# Tuning a nanobody against a DUF5333 protein

One lysine stands out in this site on a DUF5333 domain-containing protein from Rhodobacterales. It sits where a row of leucines meets an acidic helix, and all three CDR loops of the starting nanobody reached it. Every structure and outcome here was predicted by computation, and none was measured.

Target sequence: MTLRPLCLTLAALLTSAPAFADLKDERRISEGLITVGIAYEISEVCPDISARKIRGLRYLLALKSAASGLGYSSDEIDAYIDDDVEKDRLEVIARQRLAALGARKGDVAAHCAVGRAQVAQDTQVGRLLNPR

Starting nanobody: EVQLVESGGGLVQPGGSLRLSCTTSTSLGFVNRGGWYRQAPGKQRELVASINSGGSTNYADSMKGRFTISRDNARNTVFLEMNNLTTEDTAVYYCNAKVLSFKSGTSDYWGQGTQVTVSS

Predicted structure:
């Protein structure tokens, strides 16, 4: 009387997603890039707020390190950052989020107000900005 | 603005060697990809070699085995070691750097070029 026919191959389900491994689908990375894009746009539009450029570059390096920690090669990461199509897609998202925050294209005062709110709230966007 | 300064060009005999240096005014940690291009008279500028921040290299097919690109982060310098030079390697060699940009990408910077002349 043997009631142990087979150990099911449940392990096969764990490999059903060689799941890609596409940096555009890594939300931690793309959200970080959108954050930089929002801060950049505020600093370009609002004359009273400047970008903390070195802090921004260090944040970008931290995002590259995060992508490497997820298993992406340096060639894959560089190709992603240099991809003009992906850059354009993320810029559209950044503009949409600024509009949702009240900073519509062409509205300088709204961009300044959003930027100051981000700084006051100590958001990641705010940490990339220097008001005044 | 990032500045790139090339050095190490000059006159060399066929079969000889040269080492080109490109020193950047920014930390190489912000340089996503550094590279060397060349332009011979009457020809288009062409890639010779490039190296990314992780050390991954790319060589034009005709350069493989003769040229070696490397980087030294402590000196903010990208090197091109050129061996077994021929007259066909005579060109102006330009350093290029794709530097991380606050605008969620990279910006390209170019040096002014250094002349390499291979002649008996």
């Amino acid at each position: 009387m043997t009631l142990r026919p087979l150990c099911l191959t449940l392990a096969a389900l764990l490999t059903s997603a060689p799941a890609f491994a596409d940096l555009k689908d890594e939300r931690r990375i793309s959200e970080g890039l959108i954050t930089v894009g929002i801060a950049y746009e505020i600093s370009e539009v609002c004359p009273d707020i400047s970008a903390r450029k070195i802090r921004g570059l260090r944040y970008l390096l931290a995002l590259k390190s995060a992508a490497s920690g997820l298993g992406y090669s340096s060639d894959e990461i560089d190709a992603y950052i240099d991809d003009d199509v992906e850059k354009d897609r993320l810029e559209v998202i950044a503009r949409q989020r600024l509009a949702a925050l009240g900073a519509r294209k062409g509205d300088v005062a709204a961009h300044c107000a959003v930027g100051r709110a981000q700084v006051a709230q100590d958001t990641q966007v705010g940490r990339l900005l220097n008001p005044r | 603005e990032v500045q790139l300064v090339e050095s190490g060009g000059g006159l060399v005999q066929p079969g000889g060697s040269l080492r080109l240096s490109c020193t950047t005014s920014t930390s190489l940690g912000f340089v996503n990809r550094g590279g060397w291009y060349r332009q011979a008279p009457g020809k288009q500028r062409e890639l010779v070699a490039s190296i990314n921040s992780g050390g991954s290299t790319n060589y034009a097919d005709s350069m493989k085995g003769r040229f070696t690109i490397s980087r030294d982060n402590a000196r903010n310098t990208v090197f091109l070691e050129m061996n077994n030079l021929t007259t066909e390697d005579t060109a102006v060699y330009y350093c290029n750097a794709k530097v991380l940009s606050f605008k969620s990408g990279t910006s390209d910077y170019w040096g002014q070029g250094t002349q390499v002349t291979v002649s008996s």

Residues are numbered sequentially along each chain, not by an antibody scheme.

## Along the target's leucines

The first variant made the CDR3 edit Ser101→Asp, replacing a serine that grazed target Leu57 and Leu60. Predicted affinity fell sharply, and the nanobody could no longer be placed reliably. A carboxylate probably paid heavily for shedding water beside those leucines.

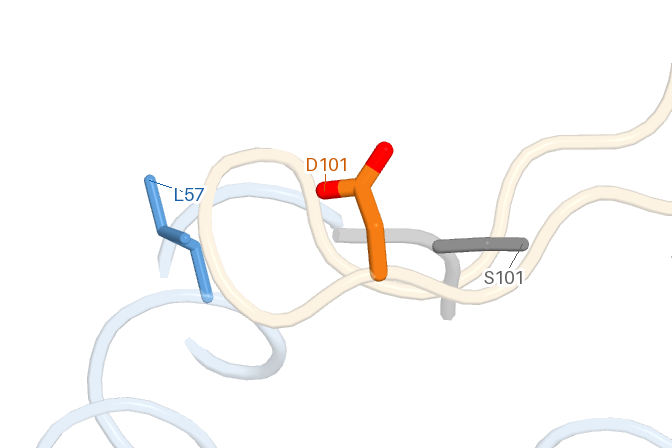
Ser101→Asp beside target Leu57, with the old side chain gray, the new one orange and the target blue. Dashes in these pictures mark polar contacts in a single prediction; a bond that most other predictions lack is treated as absent in the text.

The next variant combined Phe30→Tyr in CDR1 with Asn58→Asp in CDR2. Phe30 had rested on target Leu57 and Leu61, while Asn58 had no lasting contact. Predicted affinity rose, making this the running best. Tyr30 covered the same leucines, and Asp58 stayed off the target. The contacts do not explain the gain, and neither edit can take the credit alone.

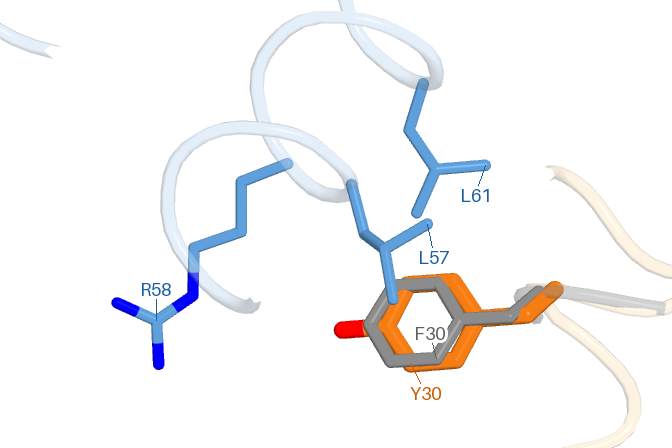
Phe30→Tyr beside target Leu57, Arg58 and Leu61.

## CDR3 between the helices

On that background came Ser101→Trp, at the serine skimming target Leu57 and Leu60, and Thr106→Ser, at a threonine hydrogen-bonded to target Asp82. The pair decreased predicted affinity. Trp101 did lean on Leu57, but Ser106 let go of the target. Binder Arg33 also lost its salt bridge to target Asp75, and binder Phe102 its contact with target Ala39. These losses may have outweighed the new packing.

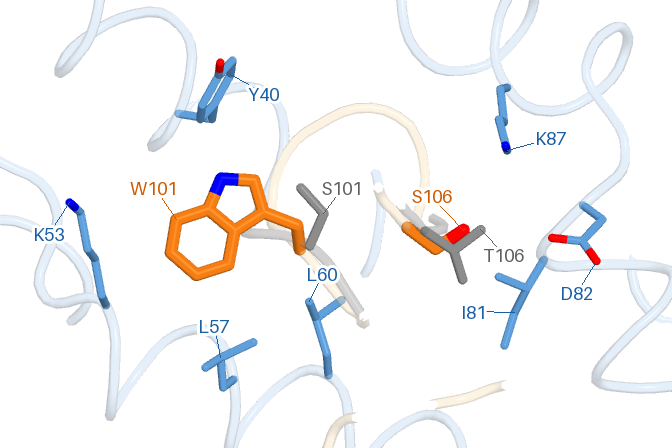
Ser101→Trp and Thr106→Ser, with target residues including Leu57, Leu60 and Asp82.

Leu100→Lys was paired with Gly105→Thr. The leucine had lain against target Leu61 and Lys64, and the glycine had brushed target Ile81 and Lys87. A large fall in predicted affinity followed, with no dependable binding arrangement. A positive charge next to Lys64 is a plausible cause, though the threonine may have contributed.

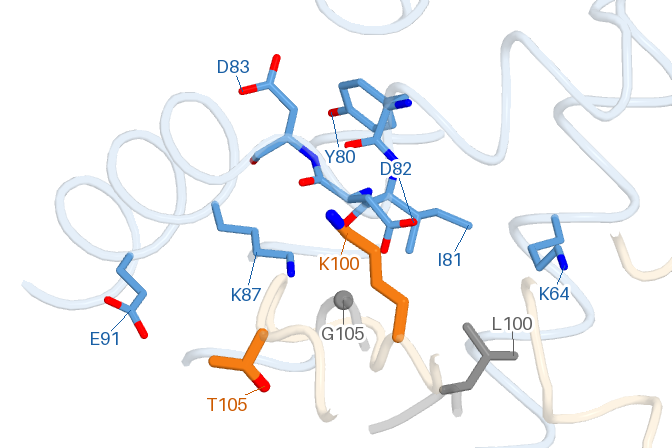
Leu100→Lys and Gly105→Thr laid onto the earlier design's pose, near target Lys64, Ile81 and Lys87.

Leu100→Asn changed only the leucine that touched target Leu61 and Lys64. Predicted affinity again fell steeply, and the placement was uncertain. Asparagine is uncharged and roughly leucine's size, which suggests that this position depends on hydrophobic packing.

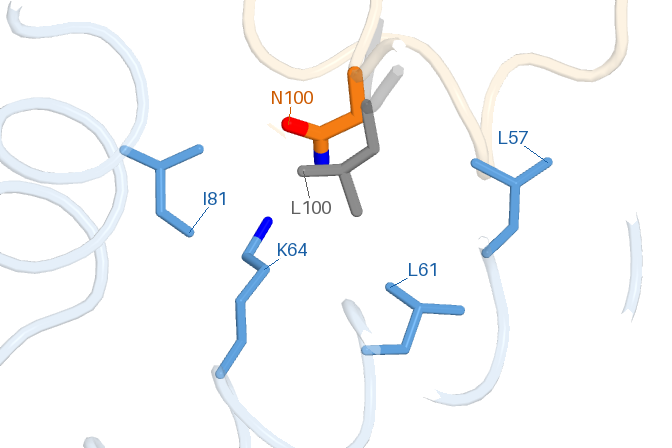
Leu100→Asn among target Leu57, Leu61, Lys64 and Ile81.

Gly105→Phe replaced the glycine that had been in light contact with target Ile81 and Lys87. Predicted affinity increased greatly, and the variant became the running best. Phe105 nestled against target Leu33, Val36, Lys87 and Leu90. Other binder residues gained too: Leu100 reached target Leu60, Phe102 reached target Lys53, and the Thr106 backbone hydrogen-bonded to Lys87. The ring probably filled a hydrophobic hollow that glycine had left empty, seating the whole loop more snugly.

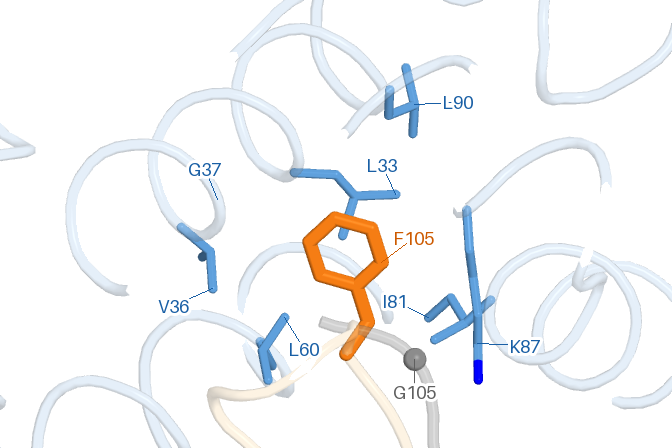
Gly105→Phe among target residues including Leu33, Val36, Lys87 and Leu90.

## CDR1 at target Leu57 and Leu61

With Phe105 carried forward, Tyr30→Ser swapped the binder ring lying on target Leu57 and Leu61 for a small polar side chain. Predicted affinity decreased. Ser30 made no persistent contact, presumably because it was too short to cover the leucines.

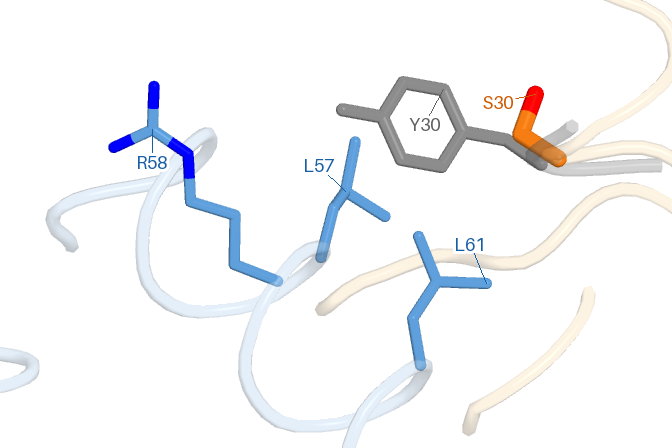
Tyr30→Ser beside target Leu57, Arg58 and Leu61.

Tyr30→Pro replaced the same leucine-covering ring, and here the decrease in predicted affinity was large. Pro30 only skimmed the leucines. Binder Asn32 traded packing on target Asp78 for a hydrogen bond, and binder Ser104 lost its bond to target Glu91. Beyond removing the ring, proline restricts the backbone and may have distorted CDR1.

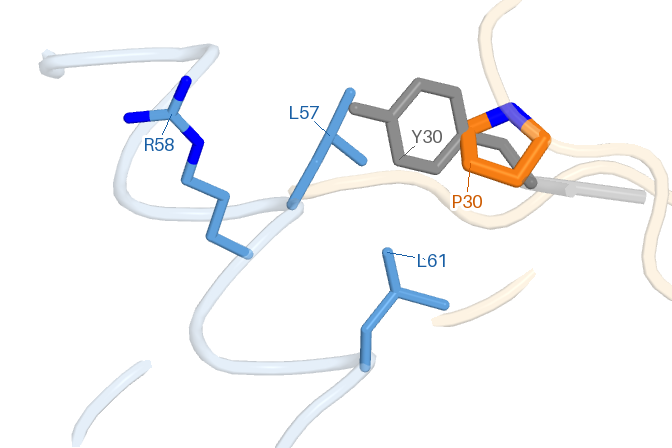
Tyr30→Pro beside target Leu57, Arg58 and Leu61.

## The acidic helix

In CDR2, Ser53→Lys changed a serine that hydrogen-bonded to target Lys64 and Asp78. Predicted affinity fell. Lys53 found no stable partner despite the nearby aspartate, and binder Leu100 came off target Leu61 and Lys64. New contacts from binder Leu28 and Ser104 did not compensate. Lysine was likely too long for this spot and repelled by Lys64.

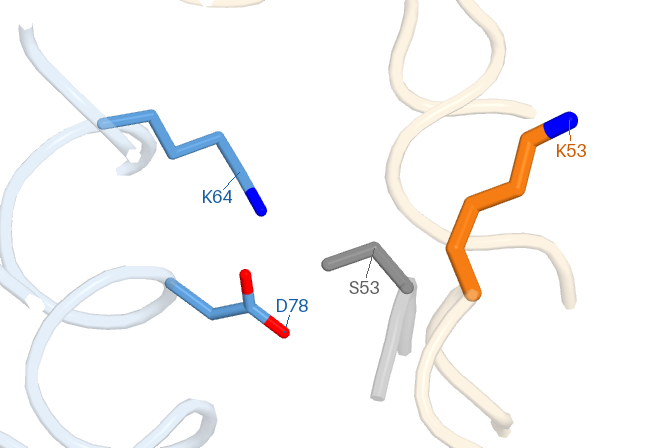
Ser53→Lys with target Lys64 and Asp78.

Another variant joined Tyr30→Ser to Thr106→Ser. Tyr30 had covered target Leu57 and Leu61, while Thr106 by now touched target Ile81 and hydrogen-bonded to Asp82 and Lys87. The result was a fall in predicted affinity. Ser30 disengaged, and Ser106 kept the Asp82 bond and its backbone bond to Lys87 but lost the Ile81 packing and the side-chain bond to Lys87. Threonine's methyl group may be useful, but Tyr30→Ser had lowered predicted affinity alone, so the second edit's cost is unclear.

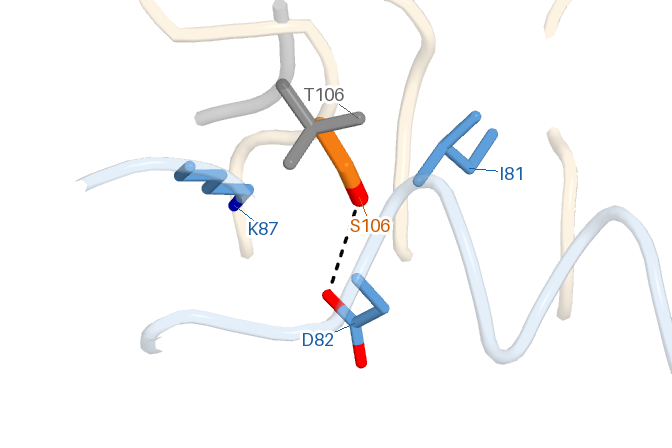
Thr106→Ser with target Ile81, Asp82 and Lys87.

## From target Asp75 to Tyr40

Ser56→Arg in CDR2 came with Lys103→Ile in CDR3. The serine had hydrogen-bonded to target Asp75, and the lysine had lain against target Tyr40. Predicted affinity decreased, even though Arg56 formed a salt bridge with Asp75 and Ile103 still touched Tyr40. The contacts offer no clear explanation, and either edit could be responsible.

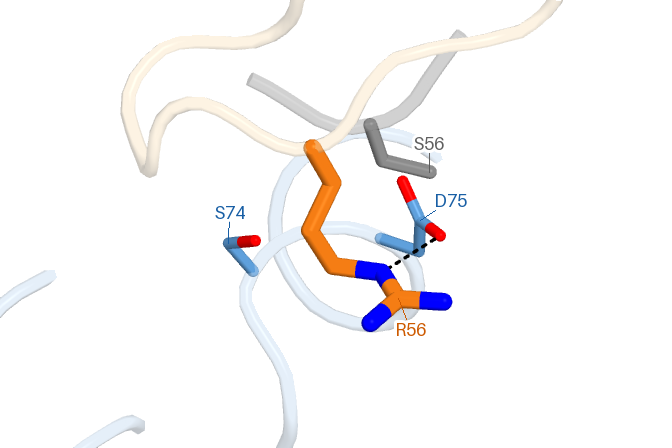
Ser56→Arg beside target Ser74 and Asp75.

Tyr30→Phe restored the original ring over target Leu57 and Leu61, and was accompanied by Phe102→Ser. Phe102 had occupied a target pocket lined by Val36, Ala39, Tyr40, Ala51, Lys53, Gly56 and Leu128. Predicted affinity fell a long way. The nanobody shifted, leaving Ser102 touching only Lys53 and Phe30 only Leu61, and binder Lys98 lost its salt bridge to target Asp82. Emptying the pocket is the likelier cause, since the starting design had accommodated Phe30, but that edit was not tested alone.

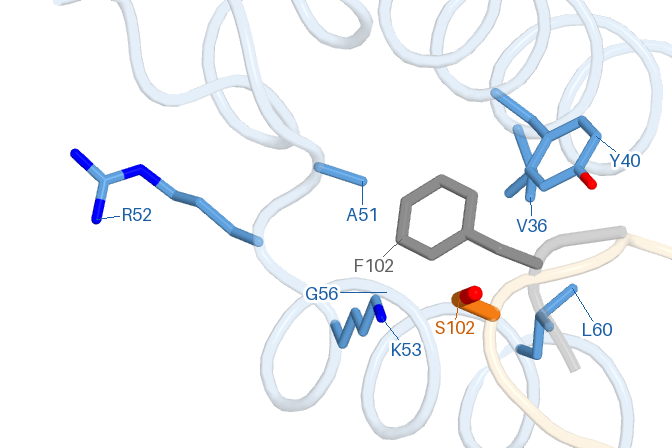
Phe102→Ser among target residues including Val36, Tyr40, Ala51 and Lys53.

## The flanks of CDR3

Thr106→His altered the binder threonine engaged with target Ile81, Asp82 and Lys87. This lowered predicted affinity. His106 leaned on Asp82 and hydrogen-bonded to target Asp84, but it gave up threonine's bonds, and the salt bridge from binder Lys98 to Asp82 disappeared. The larger ring probably did not fit this compact polar network.

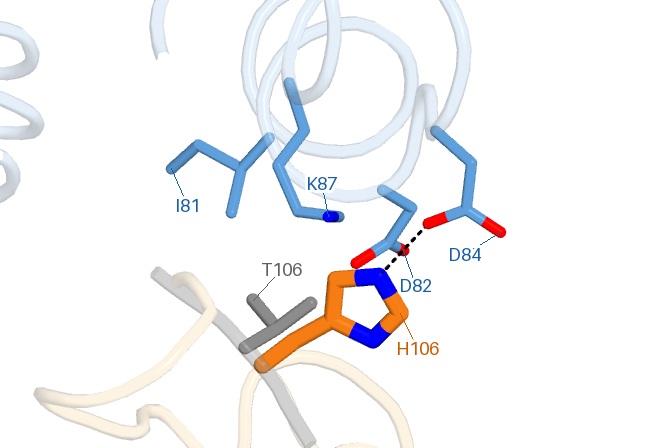
Thr106→His with target Ile81, Asp82, Asp84 and Lys87.

Lys103→Trp put an aromatic side chain where the binder's lysine had rested on target Tyr40. Predicted affinity decreased sharply. Trp103 still met Tyr40, but its neighbours suffered, with Phe102 losing target Lys53 and Ser104 losing target Glu91. The bulky indole may have nudged the loop tip out of place without gaining a new partner.

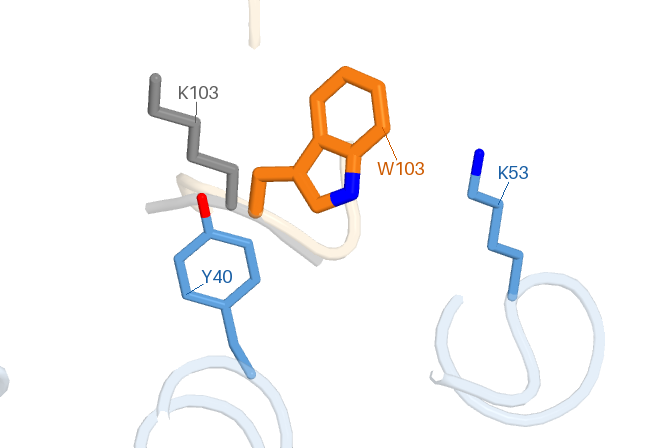
Lys103→Trp beside target Tyr40 and Lys53.

## Around target Lys64 and Asp78

Asn32→Asp in CDR1 was combined with Ser53→Lys. Asn32 had hydrogen-bonded to target Lys64 and touched Asp78, and Ser53 had bonded to both. Predicted affinity fell heavily, and no trustworthy complex emerged. The fall exceeded that for Ser53→Lys alone, suggesting that Asp32 added a penalty, perhaps by repelling Asp78.

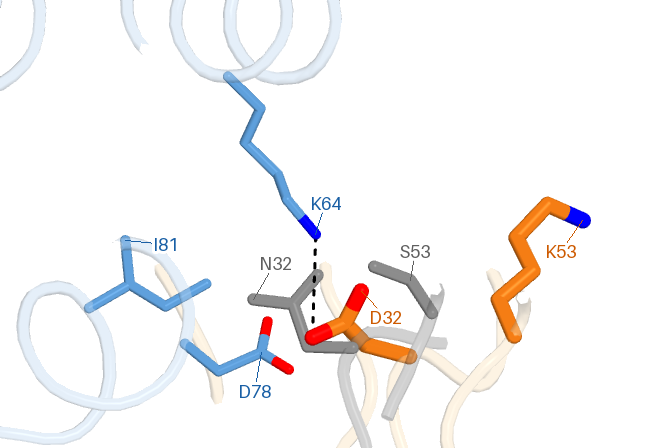
Asn32→Asp and Ser53→Lys with target Lys64, Asp78 and Ile81.

Asn32→Arg put a positive charge in place of the binder asparagine spanning target Lys64 and Asp78. Predicted affinity decreased. Arg32 formed salt bridges with target Asp78 and Asp82 and touched Ile81, but its position no longer bonded to Lys64. Binder Leu100 also lost Lys64, and binder Lys98 lost Asp82. The arginine seems to have made its contacts at the expense of existing ones.

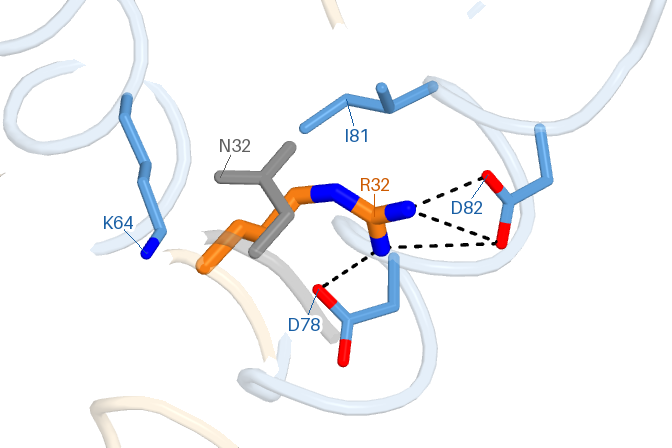
Asn32→Arg with target Lys64, Asp78, Ile81 and Asp82.

## The interface as a whole

The best design overall carried Phe30→Tyr, Asn58→Asp and Gly105→Phe. Its predicted affinity was far above the starting design's, and its interface was modelled with confidence.

Final nanobody: EVQLVESGGGLVQPGGSLRLSCTTSTSLGYVNRGGWYRQAPGKQRELVASINSGGSTDYADSMKGRFTISRDNARNTVFLEMNNLTTEDTAVYYCNAKVLSFKSFTSDYWGQGTQVTVSS

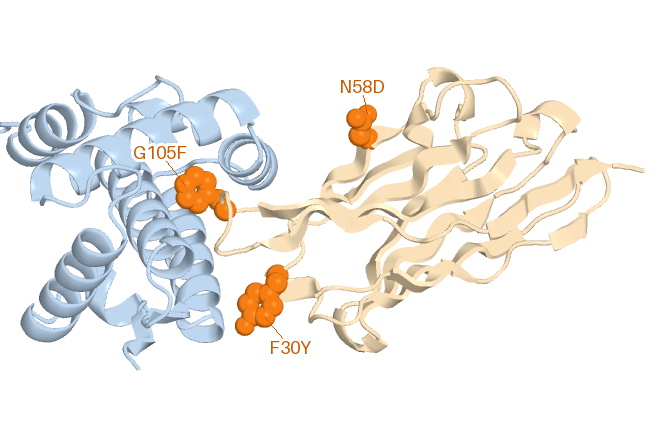
The final complex, with the target pale blue, the binder pale orange and side chains that differ from the start as orange spheres.

The predictions favor a binder with hydrophobic anchors in CDR3: Phe102 in the pocket by target Tyr40, Phe105 against target Leu33, Val36 and Leu90, and Leu100 by target Leu60, Leu61 and Lys64. They also favor an aromatic ring at binder position 30 to cover target Leu57 and Leu61.

On the polar side, they favor compact, neutral hydrogen-bonding residues on the binder: Asn32 and Ser53 at target Lys64 and Asp78, Thr106 at target Asp82 and Lys87, and, less certainly, Ser56 at target Asp75. Binder Arg33 and Lys98 already supplied salt bridges, and no variant with an added positive residue raised predicted affinity.

The binder edits they disfavor are polar residues at 100, aspartate at 101, serine or proline at 30, long charged side chains at 32 or 53, tryptophan at 103 and histidine at 106. Extra bulk was rewarded most where a glycine had faced unused hydrophobic surface.